Side-chain swaps in a minibinder against bacterial FabG

The surface this binder covers on FabG, the 3-oxoacyl-ACP reductase of bacterial fatty acid synthesis, runs from one helix across a neighboring strand to the end of another helix. It mixes nonpolar patches and accessible backbone with charged side chains, mostly glutamates. All structures here are computer models, and every effect on binding is predicted from those models rather than measured.

Target sequence: MRLEHQVALVTGGGRGIGRSIALALAGEGARVVVNYRTSAQPAEETVKEIIALGSSALAVAGDISQPADVERLVQSTLEHFGRLDILVNNAGVYSGKKLSDLSEETWQQVIDLNLKGVYLMCRAAARAMLEQRSGVIINISSGGGLGPDPGYQPSAAYAASKAGVVMLTKVLARELGPHIRVNCSARGHADAKPDRPFSPASRERISKLAPLGRVGTPEDIADVAVFLASDASRYMTGQTLSVDGGIIMLP

Starting minibinder, 66 residues: MPKYDEMKVENFEKKGKLYAIVALRNKKGELIYQHALKKPPKPDAKVTATVTKEDGKIKLKNLKIE

Modelled complex:
Amino acid sequence: MRLEHQVALVTGGGRGIGRSIALALAGEGARVVVNYRTSAQPAEETVKEIIALGSSALAVAGDISQPADVERLVQSTLEHFGRLDILVNNAGVYSGKKLSDLSEETWQQVIDLNLKGVYLMCRAAARAMLEQRSGVIINISSGGGLGPDPGYQPSAAYAASKAGVVMLTKVLARELGPHIRVNCSARGHADAKPDRPFSPASRERISKLAPLGRVGTPEDIADVAVFLASDASRYMTGQTLSVDGGIIMLP
Amino acid sequence: MPKYDEMKVENFEKKGKLYAIVALRNKKGELIYQHALKKPPKPDAKVTATVTKEDGKIKLKNLKIE
């Protein structure tokens, strides 16, 4: 298995893309800590699914925008599994508000979770990974952080936070090498919520925009996360991969 | 080392197969520790173990399922 004996921590790992990433890492032999903020049941279901795959997992509550919660998440990982090899920064919140409706409160909430939380998690995980002289960090960004396009226009807060994650990835990759690799997956429109699937109109629109002619799945994102976590990407650090069926193409 | 009688066996089914974990939960019901069993024990099995921390890692000693 590509990730045998590895320990992964996936923020927001109980639902959607985070769940699929946790399952894909576990399917390759990783033991997984599934972080959630408020909804324990989806995270514990993800843990049960990982056990059914033949691996181990633990669900741990924590708000990654809070420094004490971040320290506890990393400590719980170390206490339960003895190491931390893979951090996936997936937790986040979307905002689609226009500038005129984008309150400072919403702005701050988005920045605190999507950007500050990633920084806090990276800082705490890097301490453990540097002691191990080994680690991989995967930051989940978005096409909304790569630039505007005619098919997608998030709020300024969301776009700025996700763009900040792309730059943070580059800076930390330079600083934390050679022991820690840091890469980013900028995901596109993935049909990640079974109880709220894309409408037929949205699916048609996305399919026409994407050169690959379809809406993405959570598995499309999760398989790239496995690649970035594995030795197959051992010479990649500081990079952002656009995983969106070809809607946004990086230079 | 103290025994920890709060551990319980939690059973679940996935794709027609039975699984069991020994779970330690805090007062909020959140998992603190879990260990997957190879075979599901009898319903309502009593679990005892000594919980220790060695090199910063939680370990179970003298695990007994009755």

In the starting model, the binder's Phe12, Lys14, Tyr19 and Arg25 face the target helix that carries Glu44 through Ala52. The binder's Leu31 and Gln34 meet the target strand at Leu58 and Ala57. Further along, its Tyr33, Lys53, Lys57 and Ile58 gather around the end of the other target helix, from Glu79 to Gly82. This starting sequence is the first lead, and each design makes one swap in the current lead and is compared with it.

1. Tyr19Val, in the binder's second strand, is predicted to be deleterious. The tyrosine rests against the target's Ala52, whose small side chain leaves room for a ring to approach the helix. Valine is also nonpolar, but it is much shorter and may not span the gap. The variant cannot be placed reliably on the target, so this is an inference from the old contact. Tyr19 stays.

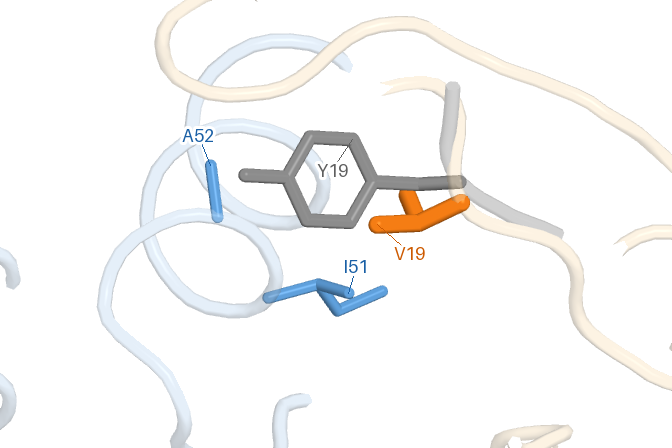
Tyr19Val laid onto the lead's pose beside target Ile51 and Ala52, with the old side chain in gray, the new one in orange and target residues in blue. Each close-up shows one of several predicted models, with close polar atoms joined by dashes; the text follows the consensus of the predictions, so the two can differ.

2. With Phe12Gln, in the first strand, the binder is predicted to bind more weakly. The phenylalanine ring lies against the target's Lys48 and Ile51, and since most of a lysine side chain is hydrocarbon, that pair can act as a greasy patch. A flexible, polar amide probably covers it poorly, although modelling gives no dependable position for the glutamine. The swap is dropped.

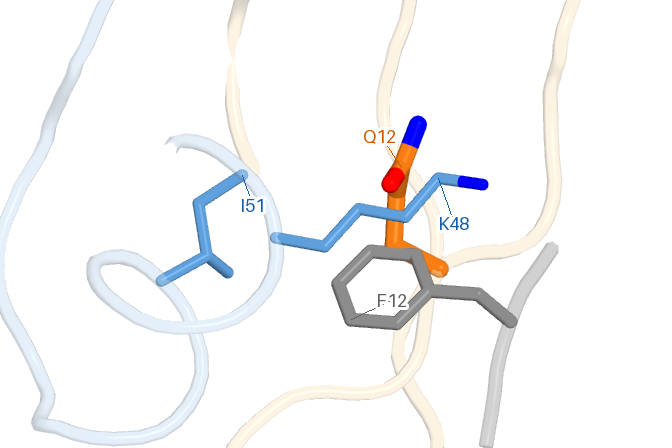
Phe12Gln superimposed on the lead's pose, with target Lys48 and Ile51.

3. Glu30Arg reverses a charge in a binder loop, and the predicted effect is deleterious. The glutamate only grazes the target's Tyr36 and Ala61, and the arginine variant has no trustworthy bound model. Extra bulk or the changed charge could matter, but such faint contacts do not explain the result. The current lead keeps Glu30.

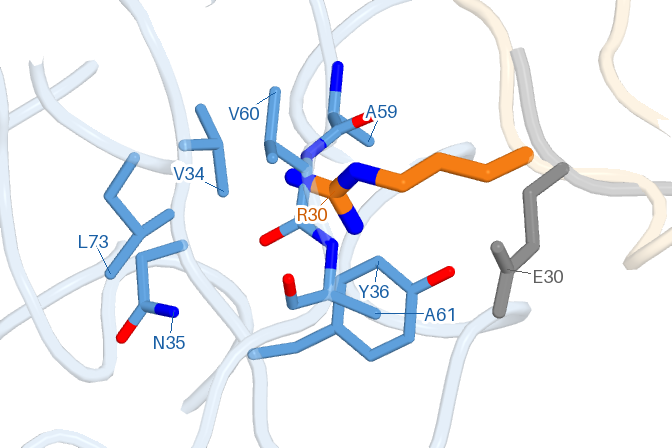
Glu30Arg laid onto the lead's pose, near target residues including Tyr36, Ala59, Val60 and Ala61.

4. Phe12Glu is predicted to weaken binding. In place of the ring against the target's Lys48 and Ile51, it offers a carboxylate that could in principle pair with the lysine. No well-defined complex emerges to support such a pairing. A likely difficulty is that a charge pressed against isoleucine gives up water and gets little in return, and Phe12 is retained.

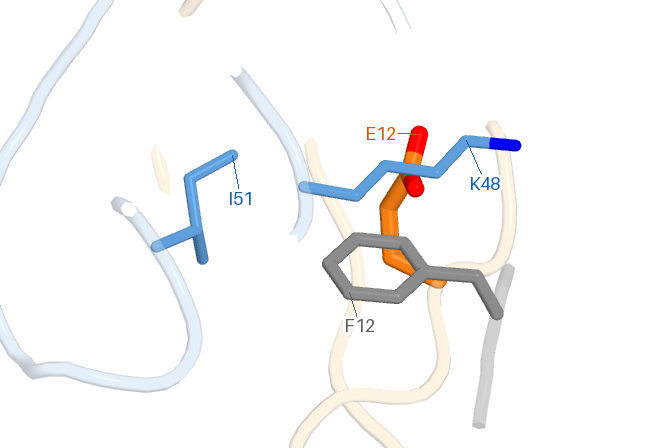
Phe12Glu overlaid on the lead's pose next to target Lys48 and Ile51.

5. Phe12Arg is predicted to be deleterious as well. Arginine has length and a flat end group, but it would bring a positive charge close to the target's Lys48 and give Ile51 a more polar neighbor than the ring does. Its actual placement is uncertain. With both charges faring poorly here, loss of the nonpolar ring is the simplest shared explanation, and the lead is unchanged.

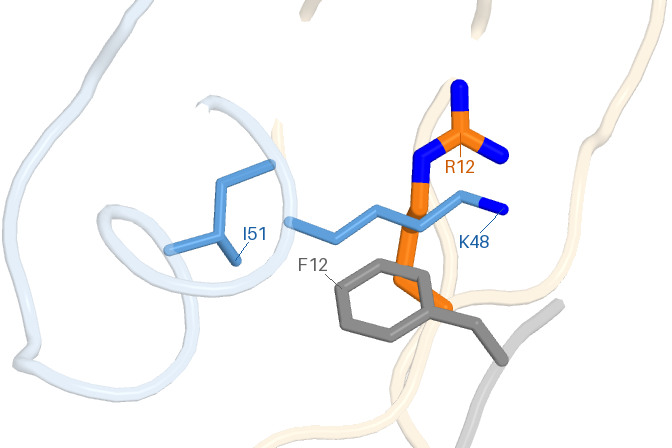
Phe12Arg set on the lead's pose, with target Lys48 and Ile51.

6. Ala36Pro, in the third strand, gives a design predicted to bind more tightly. The alanine makes glancing contact with the target's Ile51, while the proline makes similarly light contact with its Ser56. Nearby, the binder's Gln34 now settles against the target's Ala57, whose backbone it already hydrogen bonds in the starting model. Proline restricts its own backbone, so it may help by holding this stretch in a shape that suits the target strand. This design becomes the current lead.

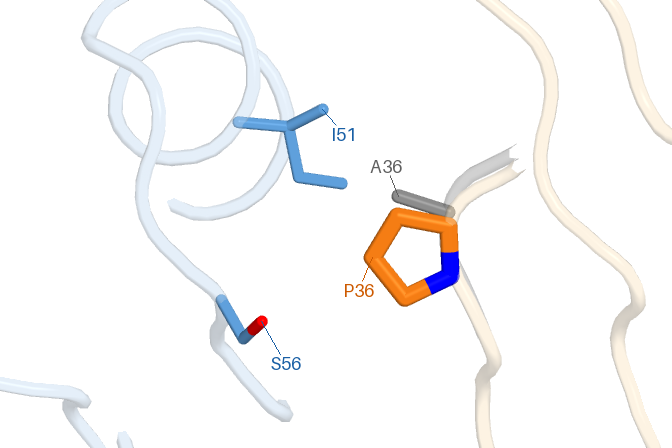
Ala36Pro beside target Ile51 and Ser56.

7. Phe12Arg, now made in the lead that carries Pro36, is predicted to be strongly deleterious. The ring still sits against the target's Lys48 and Ile51 in this lead, and replacing it again leaves the binding mode unresolved. Whatever the proline contributes, it does not appear to make up for a charged side chain over this patch. The swap is discarded.

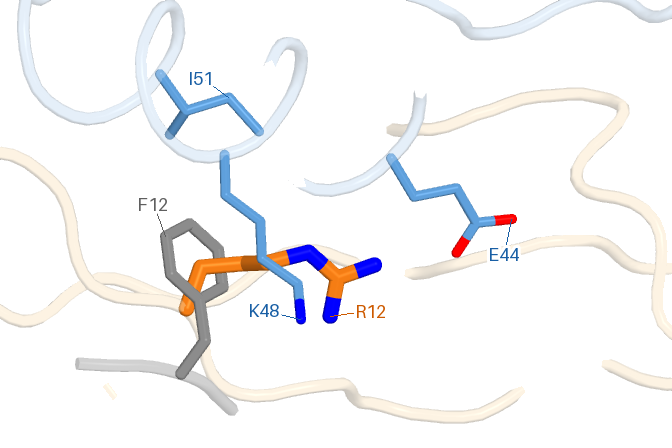
Phe12Arg laid onto the pose of the Pro36 lead, with target Glu44, Lys48 and Ile51.

8. The Arg25Asn design, altered in the second strand, is predicted to bind far more weakly. Arginine forms a salt bridge with the target's Glu44. Asparagine is neutral and considerably shorter, so it cannot supply that charge pair and may not reach the glutamate at all. Loss of the bridge is a plausible cause, though there is no reliable model of the variant complex to check. Arg25 remains.

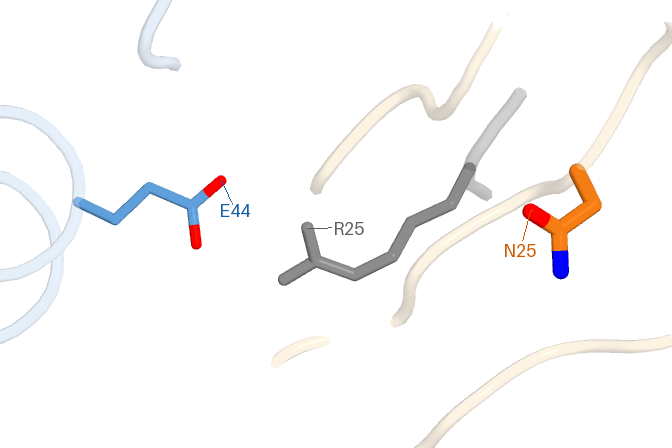
Arg25Asn superimposed on the lead's pose opposite target Glu44.

9. Phe12Tyr adds just a hydroxyl group, and it is predicted to be strongly deleterious. The aromatic ring that meets the target's Lys48 and Ile51 is preserved, yet the variant finds no convincing bound arrangement. The hydroxyl may crowd the site or end up shielded from water without a partner. Either way, being aromatic does not seem sufficient here, and phenylalanine stays.

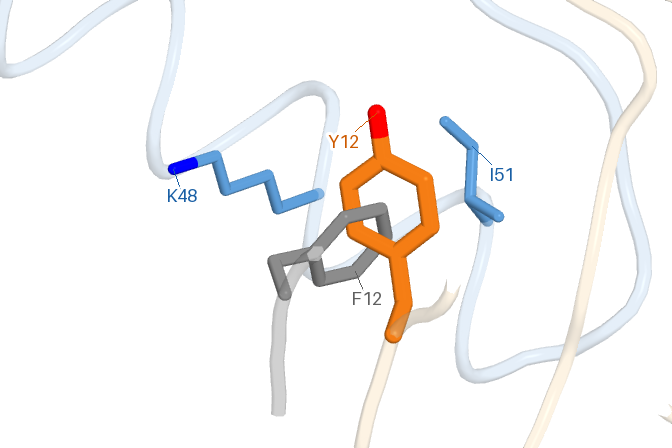
Phe12Tyr with target Lys48 and Ile51.

10. For Phe12Gln in the Pro36 lead, the prediction is much weaker binding. The ring's contact with the target's Lys48 and Ile51 is given up, and where the glutamine would sit is again unclear. Glutamine, glutamate, arginine and tyrosine all introduce polar atoms, which suggests that this spot prefers a wholly nonpolar side chain. The current lead stands.

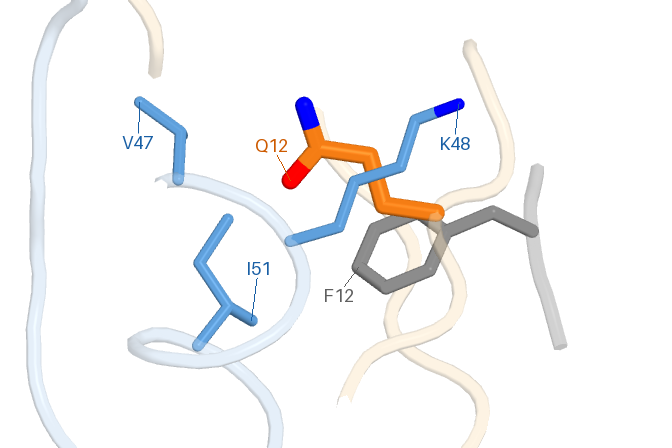
Phe12Gln overlaid on the pose of the Pro36 lead, with target Val47, Lys48 and Ile51.

11. Lys14Val, in the first strand, is predicted to be beneficial. The lysine forms a salt bridge with the target's Glu45 and leans on its Lys48 and Ala52. Valine loses the bridge but keeps the packing against both. Exposed salt bridges are often worth little, and valine favors strand geometry, has less flexibility to lose and puts no positive charge beside the target's Lys48. Any of these could account for the gain. Val14 joins Pro36 in the current lead.

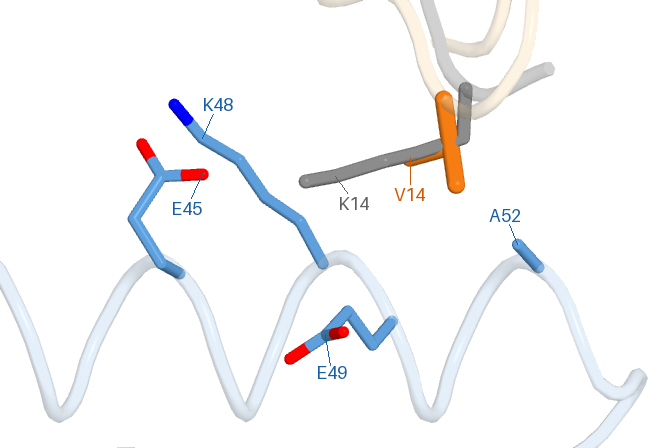
Lys14Val facing target Glu45, Lys48, Glu49 and Ala52.

12. Ile32Tyr, in the third strand, is predicted to be neutral. Isoleucine skims the target's Leu58 and His80, and tyrosine skims its Leu58 and Glu79. The larger side chain thus trades one marginal contact for another without gaining firm packing, which fits the lack of change. The lead keeps Ile32.

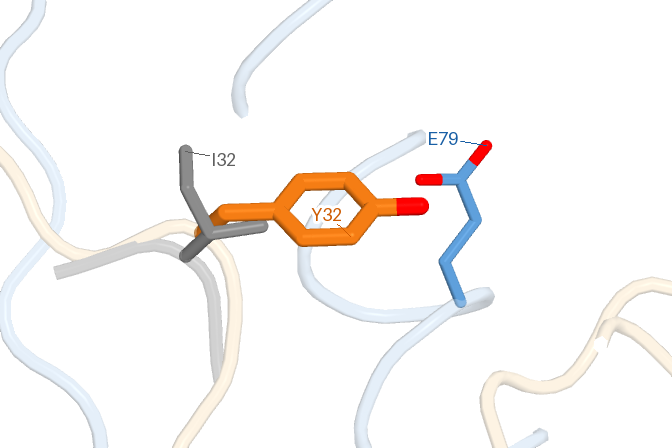
Ile32Tyr near target Glu79.

13. With Ile58Asn, in the fifth strand, the binder is predicted to bind far more weakly. Both residues make a backbone-to-backbone hydrogen bond with the target's Glu79 and lie against it, so the direct contacts do not explain the drop. The visible loss is next door, where the binder's Lys57 no longer rests on the target's His80. Isoleucine suits a strand much better than asparagine does and may keep this segment in position. The swap is not carried forward.

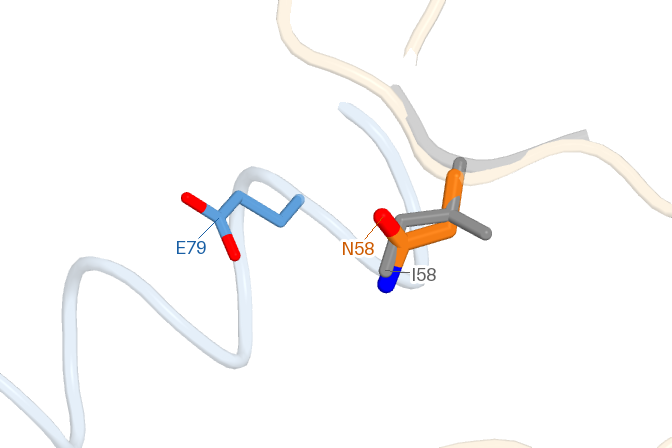
Ile58Asn alongside target Glu79.

14. Leu31Ala shortens a side chain in a binder loop and is predicted to tighten binding. The leucine presses against the target's Leu58, whereas alanine only brushes that residue and Ala59. Other binder residues gain contact, however: Gln34 now meets the target's Leu58, and Pro36 nestles against its Ile51 and Ser56. The leucine may have been propping the surfaces apart, so that trimming it lets the third strand seat more fully. Ala31 is carried into the current lead.

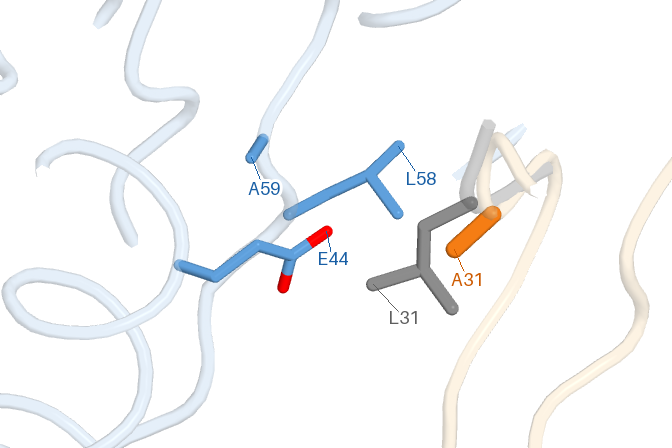
Leu31Ala with target Glu44, Leu58 and Ala59.

15. Arg25Ala is predicted to be deleterious. The salt bridge to the target's Glu44 disappears, and the alanine has no lasting contact with the target to replace it. Together with the asparagine result, this suggests that the position benefits from a long, positively charged side chain. Arg25 is kept.

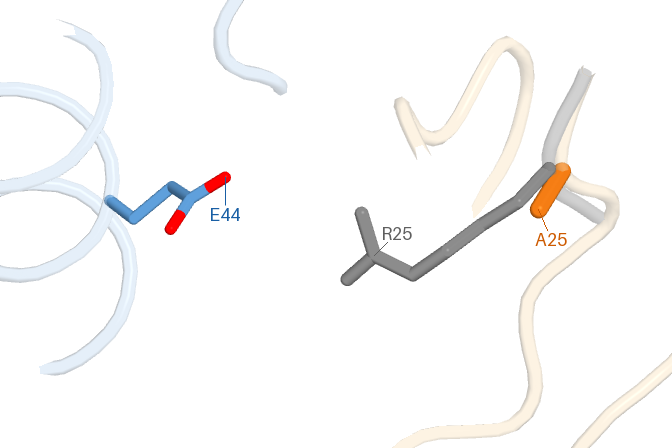
Arg25Ala opposite target Glu44.

16. Pro2Ile, in the loop at the binder's N terminus, leaves predicted binding about the same. Neither proline nor isoleucine engages the target consistently, so the added nonpolar surface apparently has nothing to act on. The lead retains Pro2.

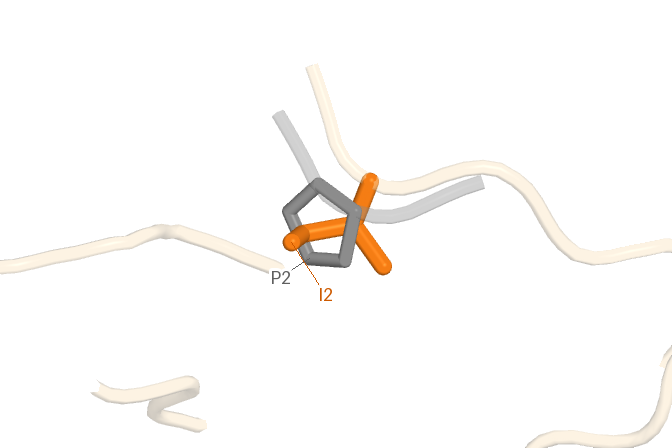
Pro2Ile, with no target residue close enough to be drawn.

The best design overall is design 14, which combines Lys14Val, Leu31Ala and Ala36Pro. It is predicted to bind far more tightly than the starting sequence, and its interface is modelled with confidence.

Final sequence: MPKYDEMKVENFEVKGKLYAIVALRNKKGEAIYQHPLKKPPKPDAKVTATVTKEDGKIKLKNLKIE

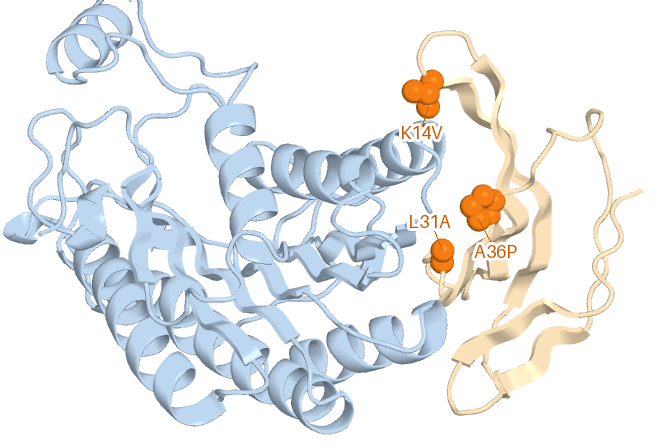
The whole final complex, with the target in pale blue, the binder in pale orange and the side chains that differ from the start as orange spheres.

Along the target helix from Glu44 to Ala52, the predictions favor nonpolar packing backed by a well-placed charge pair. They prefer phenylalanine at binder position 12, over the target's Lys48 and Ile51, and a compact valine at position 14, against its Lys48 and Ala52. Position 19 does better with the reach of tyrosine toward the target's Ala52, and position 25 with an arginine that pairs with its Glu44. Salt bridges need judging individually, since the one to the target's Glu45 can be given up with a predicted gain.

Over the target strand, the models favor a small residue at binder position 31 and proline at 36, with the binder's Gln34 hydrogen bonded to the backbone of the target's Ala57 and lying against its Leu58. By the target's Glu79, they prefer a nonpolar, strand-forming isoleucine at binder position 58. The binder's Tyr33, Lys53 and Lys57 also contact that end of the site, although no swap tests them or Gln34. The changes to avoid, on these predictions, are polar or charged groups at binder position 12, even a tyrosine hydroxyl, shorter side chains at 19 and 25, arginine at 30, leucine-sized bulk at 31 and asparagine at 58.